# Mutating a nanobody against a Blastocladiales COX assembly protein

The target was a mitochondrial COX assembly protein from Blastocladiales, possibly just one domain of it. Its site was mostly helical and largely hydrophobic, with a short loop between helices. All structures and binding outcomes here were computed with a model that scores the interface; none was measured.

Target sequence: MKTLTRRDEEEVLKAVRKEALLKCDDLVKAYTECCAGRWVSVAWKCRTQLRAMNECLHPHTSEAVMDAKRQEILARKTATSASEPQSSQQ

Starting nanobody: EVQLVESGGGLVQTGDSLRLSCAASGSLAGADQVAWFRQAPGKQRELVARVLSELITQYADFAKVRFTISRDTAKQTVYLQMSSLRPEDTAVYYCAVALGGGGYWGQGTQVTVSS

Folding the sequences together gives this model.
């Protein structure tokens, strides 16, 4: 019976999102460069870049990837409970 | 069509914090971008912060350290957390949304920072 706190779920989401952005870095840069200096026109001028970026990001933010990260954090919590307190992070 | 209503502005002193809220009357789930802009008297409207996608935020240089944009999709609300406020932050703050090929703006909320 493994459980995650709300704080643990936030850590999972942050970690998965960070990794996804790194894996799709070129497409993220293309989108952000298109958005530079635009506001209203971004809705049509950057739509292609947005779609390409989201298509890359989607498989890296899937429930399967989320679940894998959840198991990683649960394993860390179980190891910490059985041993010395870990050093503070963040 | 989306209607936006800002709240949370007011008169504060230098160094204070404020949180601005923007309530949307429709769904923001499909919004291309959400943002906060500000306009001081006699000046042009300027970007404060925007969410470019679910994963990417952008801030003006003056806001990078002191301000945080966020949104609560369940509540259809966008926030701007402002800290370490200065007199030059005095302005009307506008919530804005880019959705469906159009731009939508709220009426604005006044933020006044005294010395």
């Amino acid at each position: 019976m493994k459980t995650l706190t709300r704080r643990d779920e936030e850590e999972v989401l942050k970690a998965v999102r960070k990794e996804a952005l790194l894996k799709c870095d070129d497409l993220v840069k293309a989108y952000t460069e298109c958005c530079a200096g635009r506001w209203v026109s971004v809705a049509w001028k950057c739509r292609t870049q947005l779609r390409a970026m989201n298509e890359c990001l989607h498989p890296h933010t899937s429930e399967a990837v989320m679940d894998a990260k959840r198991q990683e954090i649960l394993a860390r919590k179980t190891a910490t409970s059985a041993s010395e307190p870990q050093s503070s992070q963040q | 069509e989306v209607q936006l209503v800002e709240s949370g502005g007011g008169l504060v002193q230098t160094g204070d914090s404020l949180r601005l809220s923007c309530a949307a009357s429709g769904s923001l789930a499909g919004a291309d971008q959400v943002a906060w802009f500000r306009q001081a008297p006699g000046k042009q409207r300027e970007l404060v912060a925007r969410v470019l996608s679910e994963l990417i935020t952008q801030y003006a240089d003056f806001a990078k350290v002191r301000f945080t944009i966020s949104r609560d999709t369940a509540k259809q609300t966008v926030y701007l957390q402002m800290s370490s406020l200065r007199p030059e932050d005095t302005a009307v703050y506008y919530c804005a949304v880019a959705l469906g090929g159009g731009g939508y703006w709220g009426q604005g909320t006044q933020v006044t920072v005294s010395s």

Residues are numbered sequentially along each chain, without an antibody numbering scheme. At the start, the nanobody's Gln33, Ala35, Phe37, Ala96, Ala98 and Trp105 surrounded target Trp39, while CDR2 lay along the target's helices from Arg17 to Leu57. Each mutant was built on and compared with the template, the best design up to that point.

## Arg50Phe + Leu52His

This CDR2 mutant ranked worse than the starting design. Arg50 had hydrogen-bonded to the backbone of target Cys35 and Arg38, and Leu52 had rested against target Tyr31, Thr32 and Cys35. Phenylalanine cannot make those side-chain hydrogen bonds, and histidine is more polar than leucine. Either could have mattered, but the model could not place the mutant reliably.

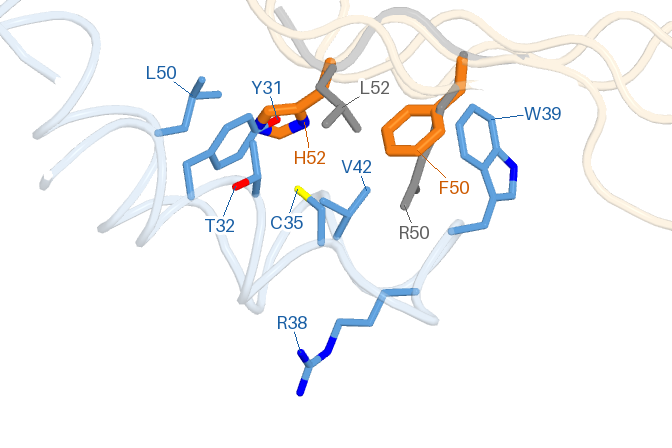
Arg50Phe + Leu52His laid onto the earlier pose near target Tyr31, Cys35 and Arg38, with old side chains gray, new ones orange and target residues blue. In every panel, a dashed line is a polar contact in that particular model; the text counts only contacts that most of the models share.

## Ile56Val

Predicted binding was improved by Ile56Val, which became the template. The shorter CDR2 side chain kept target Val28 and Met53 but no longer reached Leu21. Elsewhere, the nanobody's Gln33 gained a hydrogen bond to the backbone of target Trp39, and Arg50 lost its packing against that residue. The benefit may therefore have come from a small resettling of the interface.

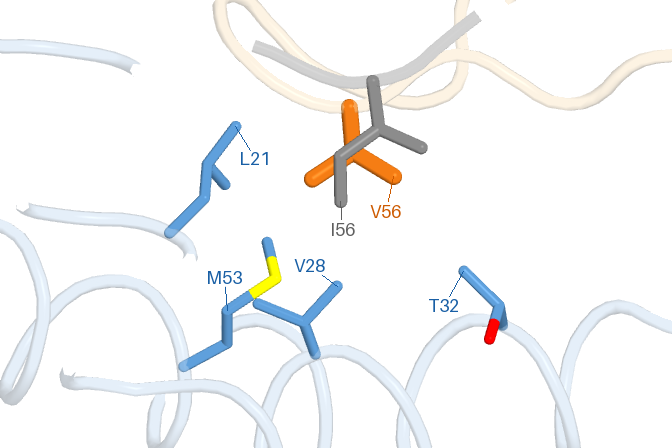
Ile56Val beside target Leu21, Val28 and Met53.

## Glu54Asp + Gly103Asp

The pair was far inferior by the score and gave no dependable pose. Glu54 in CDR2 had only grazed target Arg17, and Gly103 in CDR3 had grazed target Trp39 and Val40. A carboxylate beside those hydrophobic residues was a plausible liability, though the two mutations were not separated.

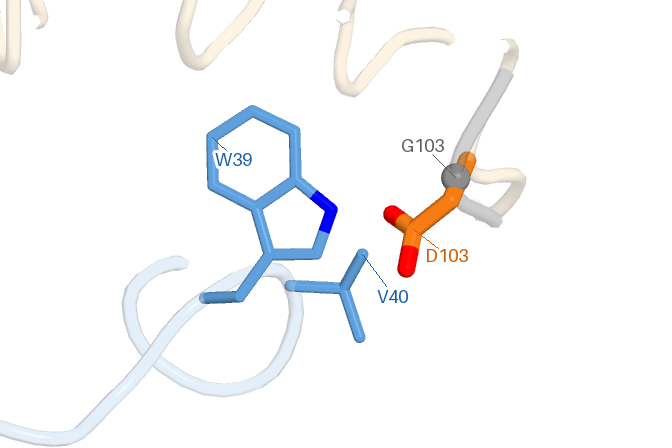
Gly103Asp laid onto the earlier pose near target Trp39 and Val40.

## Gly101Trp

Gly101Trp underperformed in silico. The CDR3 glycine had lightly brushed target Val40 and Trp44, whereas tryptophan packed against Trp44 and Arg47. The added contact did not explain the decline; the loop may have needed glycine's backbone freedom.

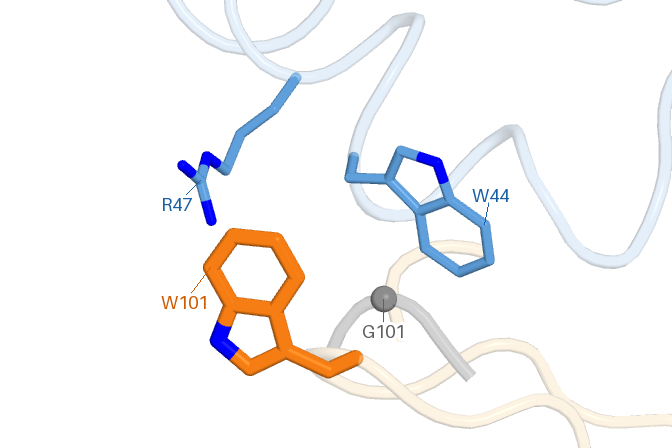
Gly101Trp beside target Trp44 and Arg47, with the old binder laid onto the new pose.

## Gln33Ile + Val56Ile

This mutant ranked better and replaced the template. In CDR1, Ile33 gave up glutamine's hydrogen bond to the backbone of target Trp39 but still packed against Trp39 and Val42. The restored Ile56 added target Tyr31 and Thr32 to its contacts with Val28 and Met53. The nanobody's Ser53 gained a hydrogen bond to Tyr31 while Leu52 lost one, and Ala35 and Leu55 drew away from target Trp39 and Leu57, respectively.

Because position 56 had reverted, Gln33Ile alone accounted for the advance over the start, probably by matching a nonpolar side chain to a nonpolar patch. Whether valine at 56 would have done better still alongside Ile33 was untested.

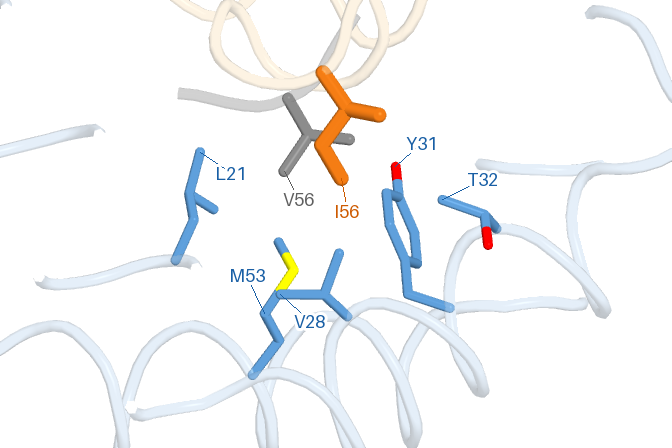
Val56Ile among target Val28, Tyr31, Thr32 and Met53.

## Ala98Leu + Gly103Ser

Predicted binding was sharply reduced by these CDR3 mutations. Ala98 had packed against target Trp39 and Val40, but leucine kept only Trp39. Ser103 also lost glycine's faint contact with Val40, although the nanobody's Ala35 regained Trp39. The extra bulk may have pushed the loop away from Val40.

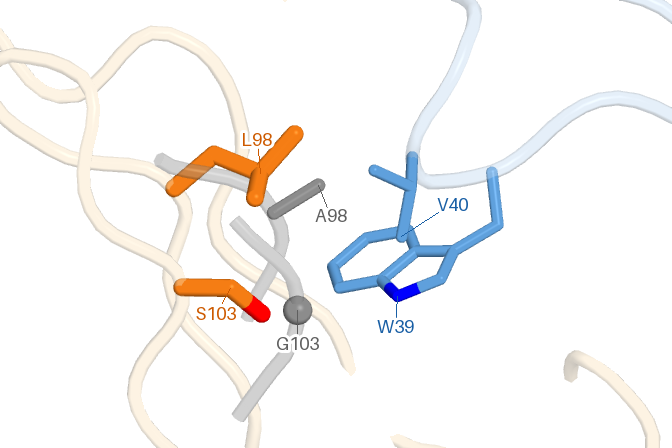
Ala98Leu + Gly103Ser beside target Trp39 and Val40.

## Val34Ile + Gly102Asn

The mutant outperformed the template in silico, and both mutations were carried forward. Position 34 in CDR1 had no consistent target contact before or after, and Asn102 in CDR3 merely skimmed target Val40, as glycine had. The contacts did not explain the gain. Better internal packing or a changed loop shape was possible, but neither mutation could be credited alone.

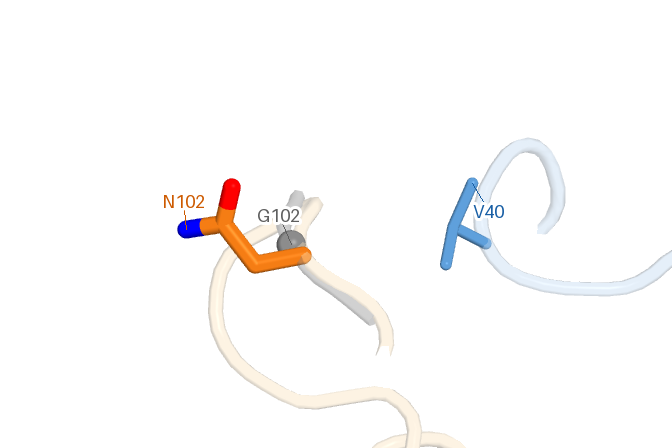
Gly102Asn near target Val40.

## Arg50Glu + Gly101Phe

By the model, this mutant was much less likely to bind, and its pose was uncertain. Arg50 had donated a hydrogen bond to the backbone of target Cys35, which a charged glutamate cannot do. Phenylalanine also added bulk where Gly101 had lightly touched target Val40, Ala43 and Trp44, so both mutations were suspect.

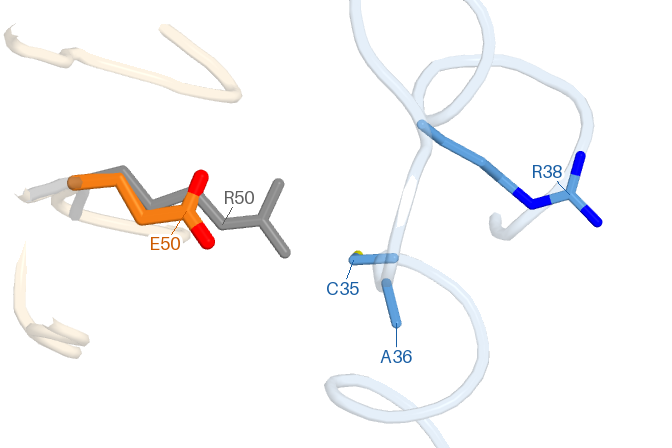
Arg50Glu laid onto the earlier pose near target Cys35, Ala36 and Arg38.

## Leu52Val + Ser53Lys

These neighboring CDR2 mutations ranked far worse, with no reliable placement on the target. Leu52 had covered target Tyr31, Thr32 and Cys35, and Ser53 had packed against and hydrogen-bonded to Tyr31. Valine may have been too short for that surface, and lysine too long and charged to replace serine.

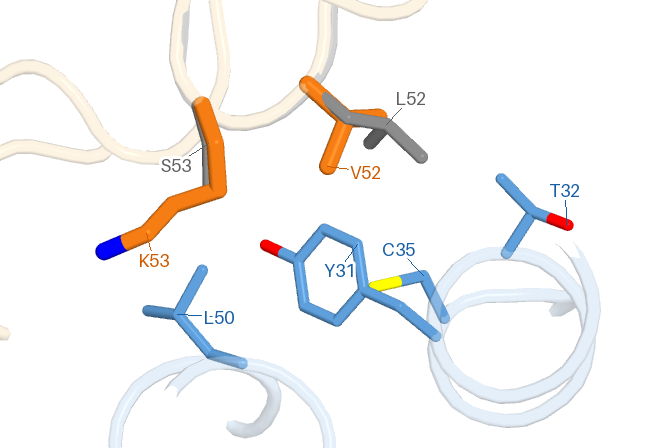
Leu52Val + Ser53Lys laid onto the earlier pose near target Tyr31, Thr32 and Cys35.

## Glu54Tyr

Glu54Tyr was inferior by the score. Tyrosine packed against target Arg17, Leu21, Leu57 and Thr61, where glutamate had only just reached Arg17. Once again, a large aromatic at the edge added contact without benefit. Losing a negative charge near Arg17 may have cost something, but the contacts did not establish why.

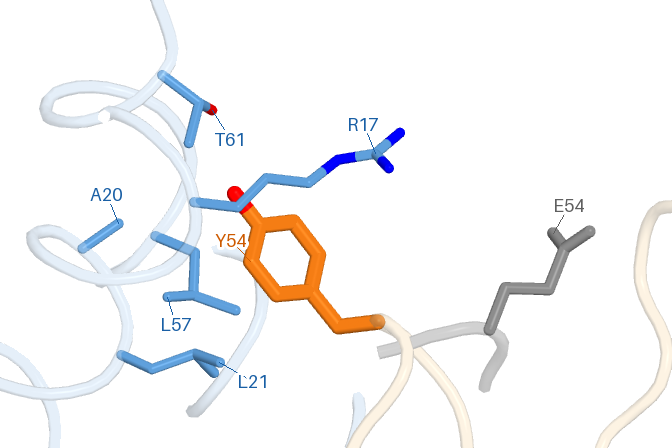
Glu54Tyr beside target Arg17, Leu21, Leu57 and Thr61.

## Leu52Met + Ala98Leu

This combination underperformed by a wide margin in silico. Met52 kept target Tyr31 and Cys35 but lost Thr32, while Leu98 kept Trp39 and exchanged Val40 for Val42 and Ala43. The nanobody's Asp32 lost those same two residues, and Ser53 stopped packing against Tyr31. The larger residue at 98 may have displaced CDR1, though methionine's share was unknown.

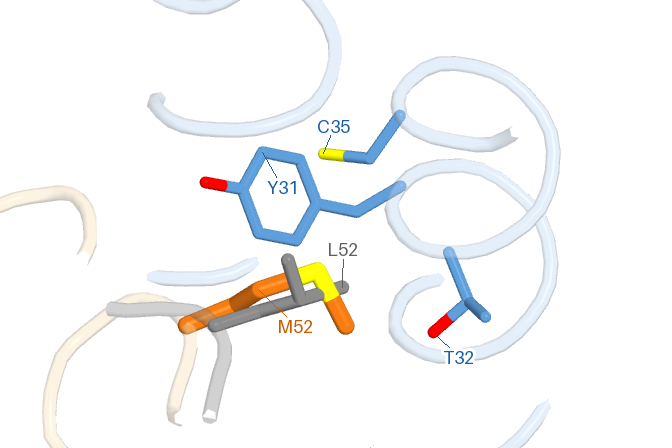
Leu52Met beside target Tyr31, Thr32 and Cys35.

## Asp32Thr + Ile33Phe

Changing both CDR1 residues greatly reduced predicted binding. Thr32 kept target Ala43 but lost Val42, and Phe33 retained isoleucine's partners, Trp39 and Val42. In CDR2, Ser53 and Ile56 both lost target Tyr31, including serine's hydrogen bond, while Leu55 gained target Leu21. The bulky ring may have shifted the nanobody away from Tyr31, although it was not tested alone.

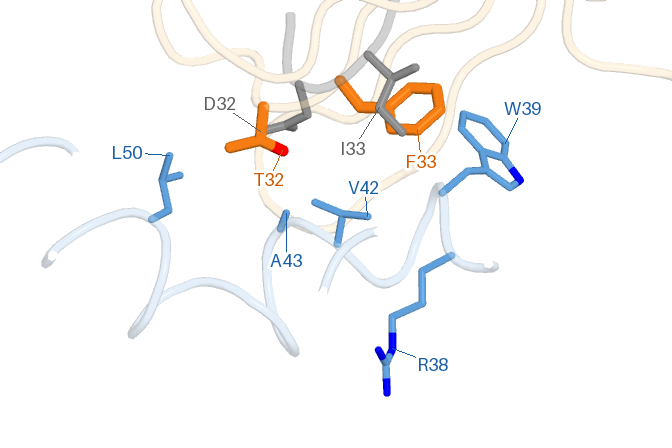
Asp32Thr + Ile33Phe beside target Trp39, Val42 and Ala43.

## Ser53Asp + Gly101Ala

The mutant ranked far below the template, and the model found no convincing pose. Aspartate put a charge where the neutral Ser53 had packed against and hydrogen-bonded to target Tyr31. Alanine restricted the backbone at Gly101, near target Val40, Ala43 and Trp44. Either could have caused the drop.

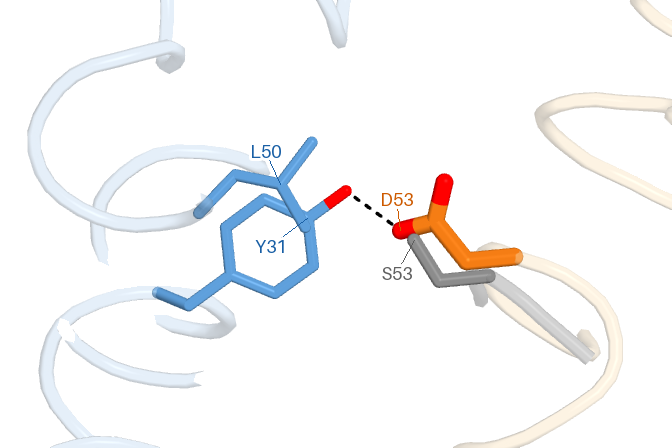
Ser53Asp near target Tyr31 and Leu50.

## Leu55Ala + Ile56Leu

This CDR2 pair was much less likely to bind by the model and could not be positioned with confidence. Leu55 had leaned on target Arg17, and Ile56 had fitted against Val28, Tyr31, Thr32 and Met53. Alanine removed most of one side chain, and leucine moved the branch point of the other. Both isoleucine and valine branch at the beta carbon, so that shape may have mattered at 56.

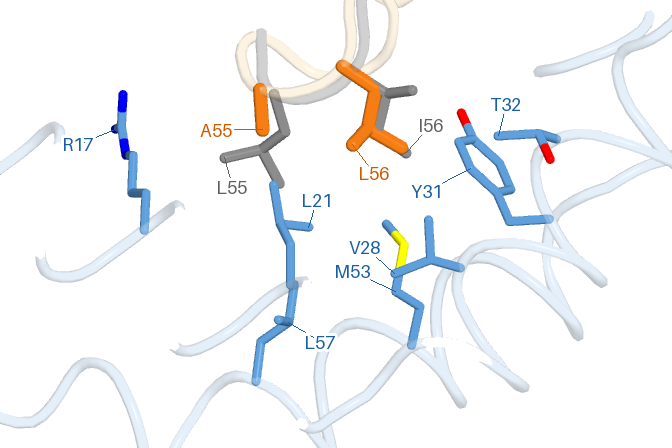
Leu55Ala + Ile56Leu laid onto the earlier pose near target Arg17, Val28, Tyr31 and Met53.

## Ile33Glu

On its own, Ile33Glu was far inferior by the score and left no trustworthy pose. Isoleucine had packed against target Trp39 and Val42. Since the similarly sized but neutral glutamine had been accommodated there, the likely problem was burying a charge against hydrophobic side chains.

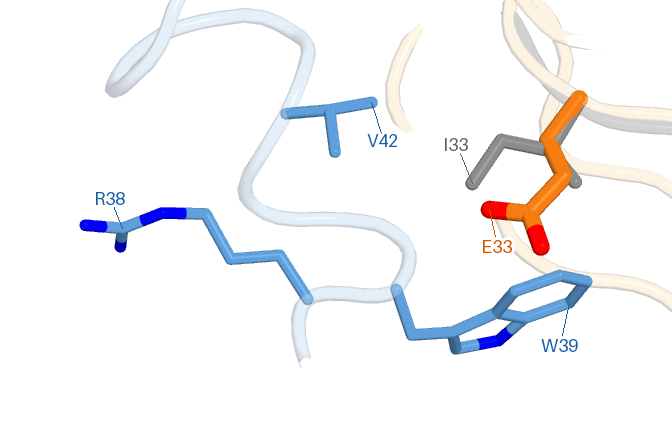
Ile33Glu laid onto the earlier pose near target Arg38, Trp39 and Val42.

## Ala98Leu + Gly101Pro

Predicted binding fell steeply with these CDR3 mutations. Leu98 added target Val42 to alanine's Trp39 and Val40, while the rigid Pro101 lost glycine's light contact with Trp44. The nanobody's Asp32 again lost target Val42 and Ala43, and Ser53 lost its packing against Tyr31. Every mutant containing Ala98Leu ranked far worse, suggesting limited room, although each carried a second mutation.

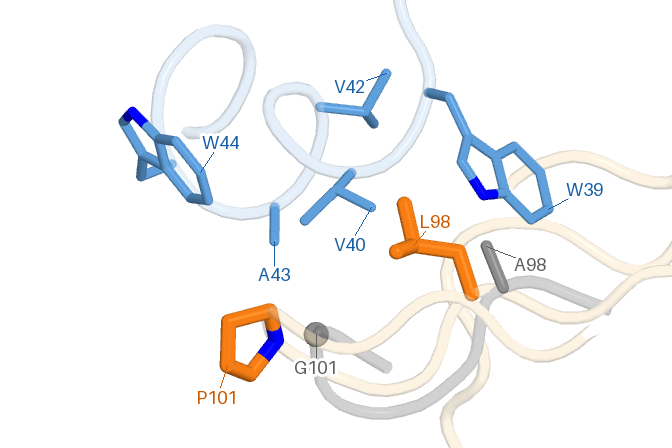
Ala98Leu + Gly101Pro beside target Trp39, Val40, Val42 and Trp44.

## The final design

The best design was the template produced by Val34Ile + Gly102Asn, and it differed from the start by Gln33Ile + Val34Ile + Gly102Asn. It ranked far better than the starting nanobody, and its predicted interface was moderately confident.

Final sequence: EVQLVESGGGLVQTGDSLRLSCAASGSLAGADIIAWFRQAPGKQRELVARVLSELITQYADFAKVRFTISRDTAKQTVYLQMSSLRPEDTAVYYCAVALGGNGYWGQGTQVTVSS

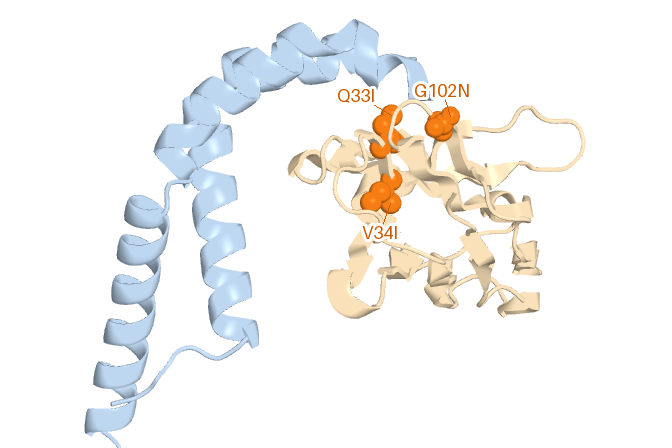
The whole final complex, with the target pale blue, the binder pale orange and side chains that differ from the start as orange spheres.

## What the target wants from a binder

The predictions favored a close, nonpolar fit around target Trp39, supplied by the nanobody's Ile33, Phe37, Ala96, Ala98 and Trp105, with Asp32 against target Val42 and Ala43. The clearest preference was at 33, where isoleucine outranked both glutamine and glutamate. Position 98 appeared to need a small side chain.

Along the helix carrying target Tyr31, the favored arrangement was leucine at 52, a small neutral hydrogen-bonding serine at 53, and isoleucine or valine at 56. Arg50 supplied a donor to the backbone of target Cys35, and Leu55 rested on target Arg17. Apart from position 56, these preferences came from paired mutations and were less certain, as was the value of Ile34 and Asn102 individually.

The predictions argued against charge at 33 and probably at 53 and 103, extra bulk at 98, and replacing Arg50 or Gly101. They also disfavored large aromatics at the peripheral positions 54 and 101, where touching more of the target came with weaker predicted binding.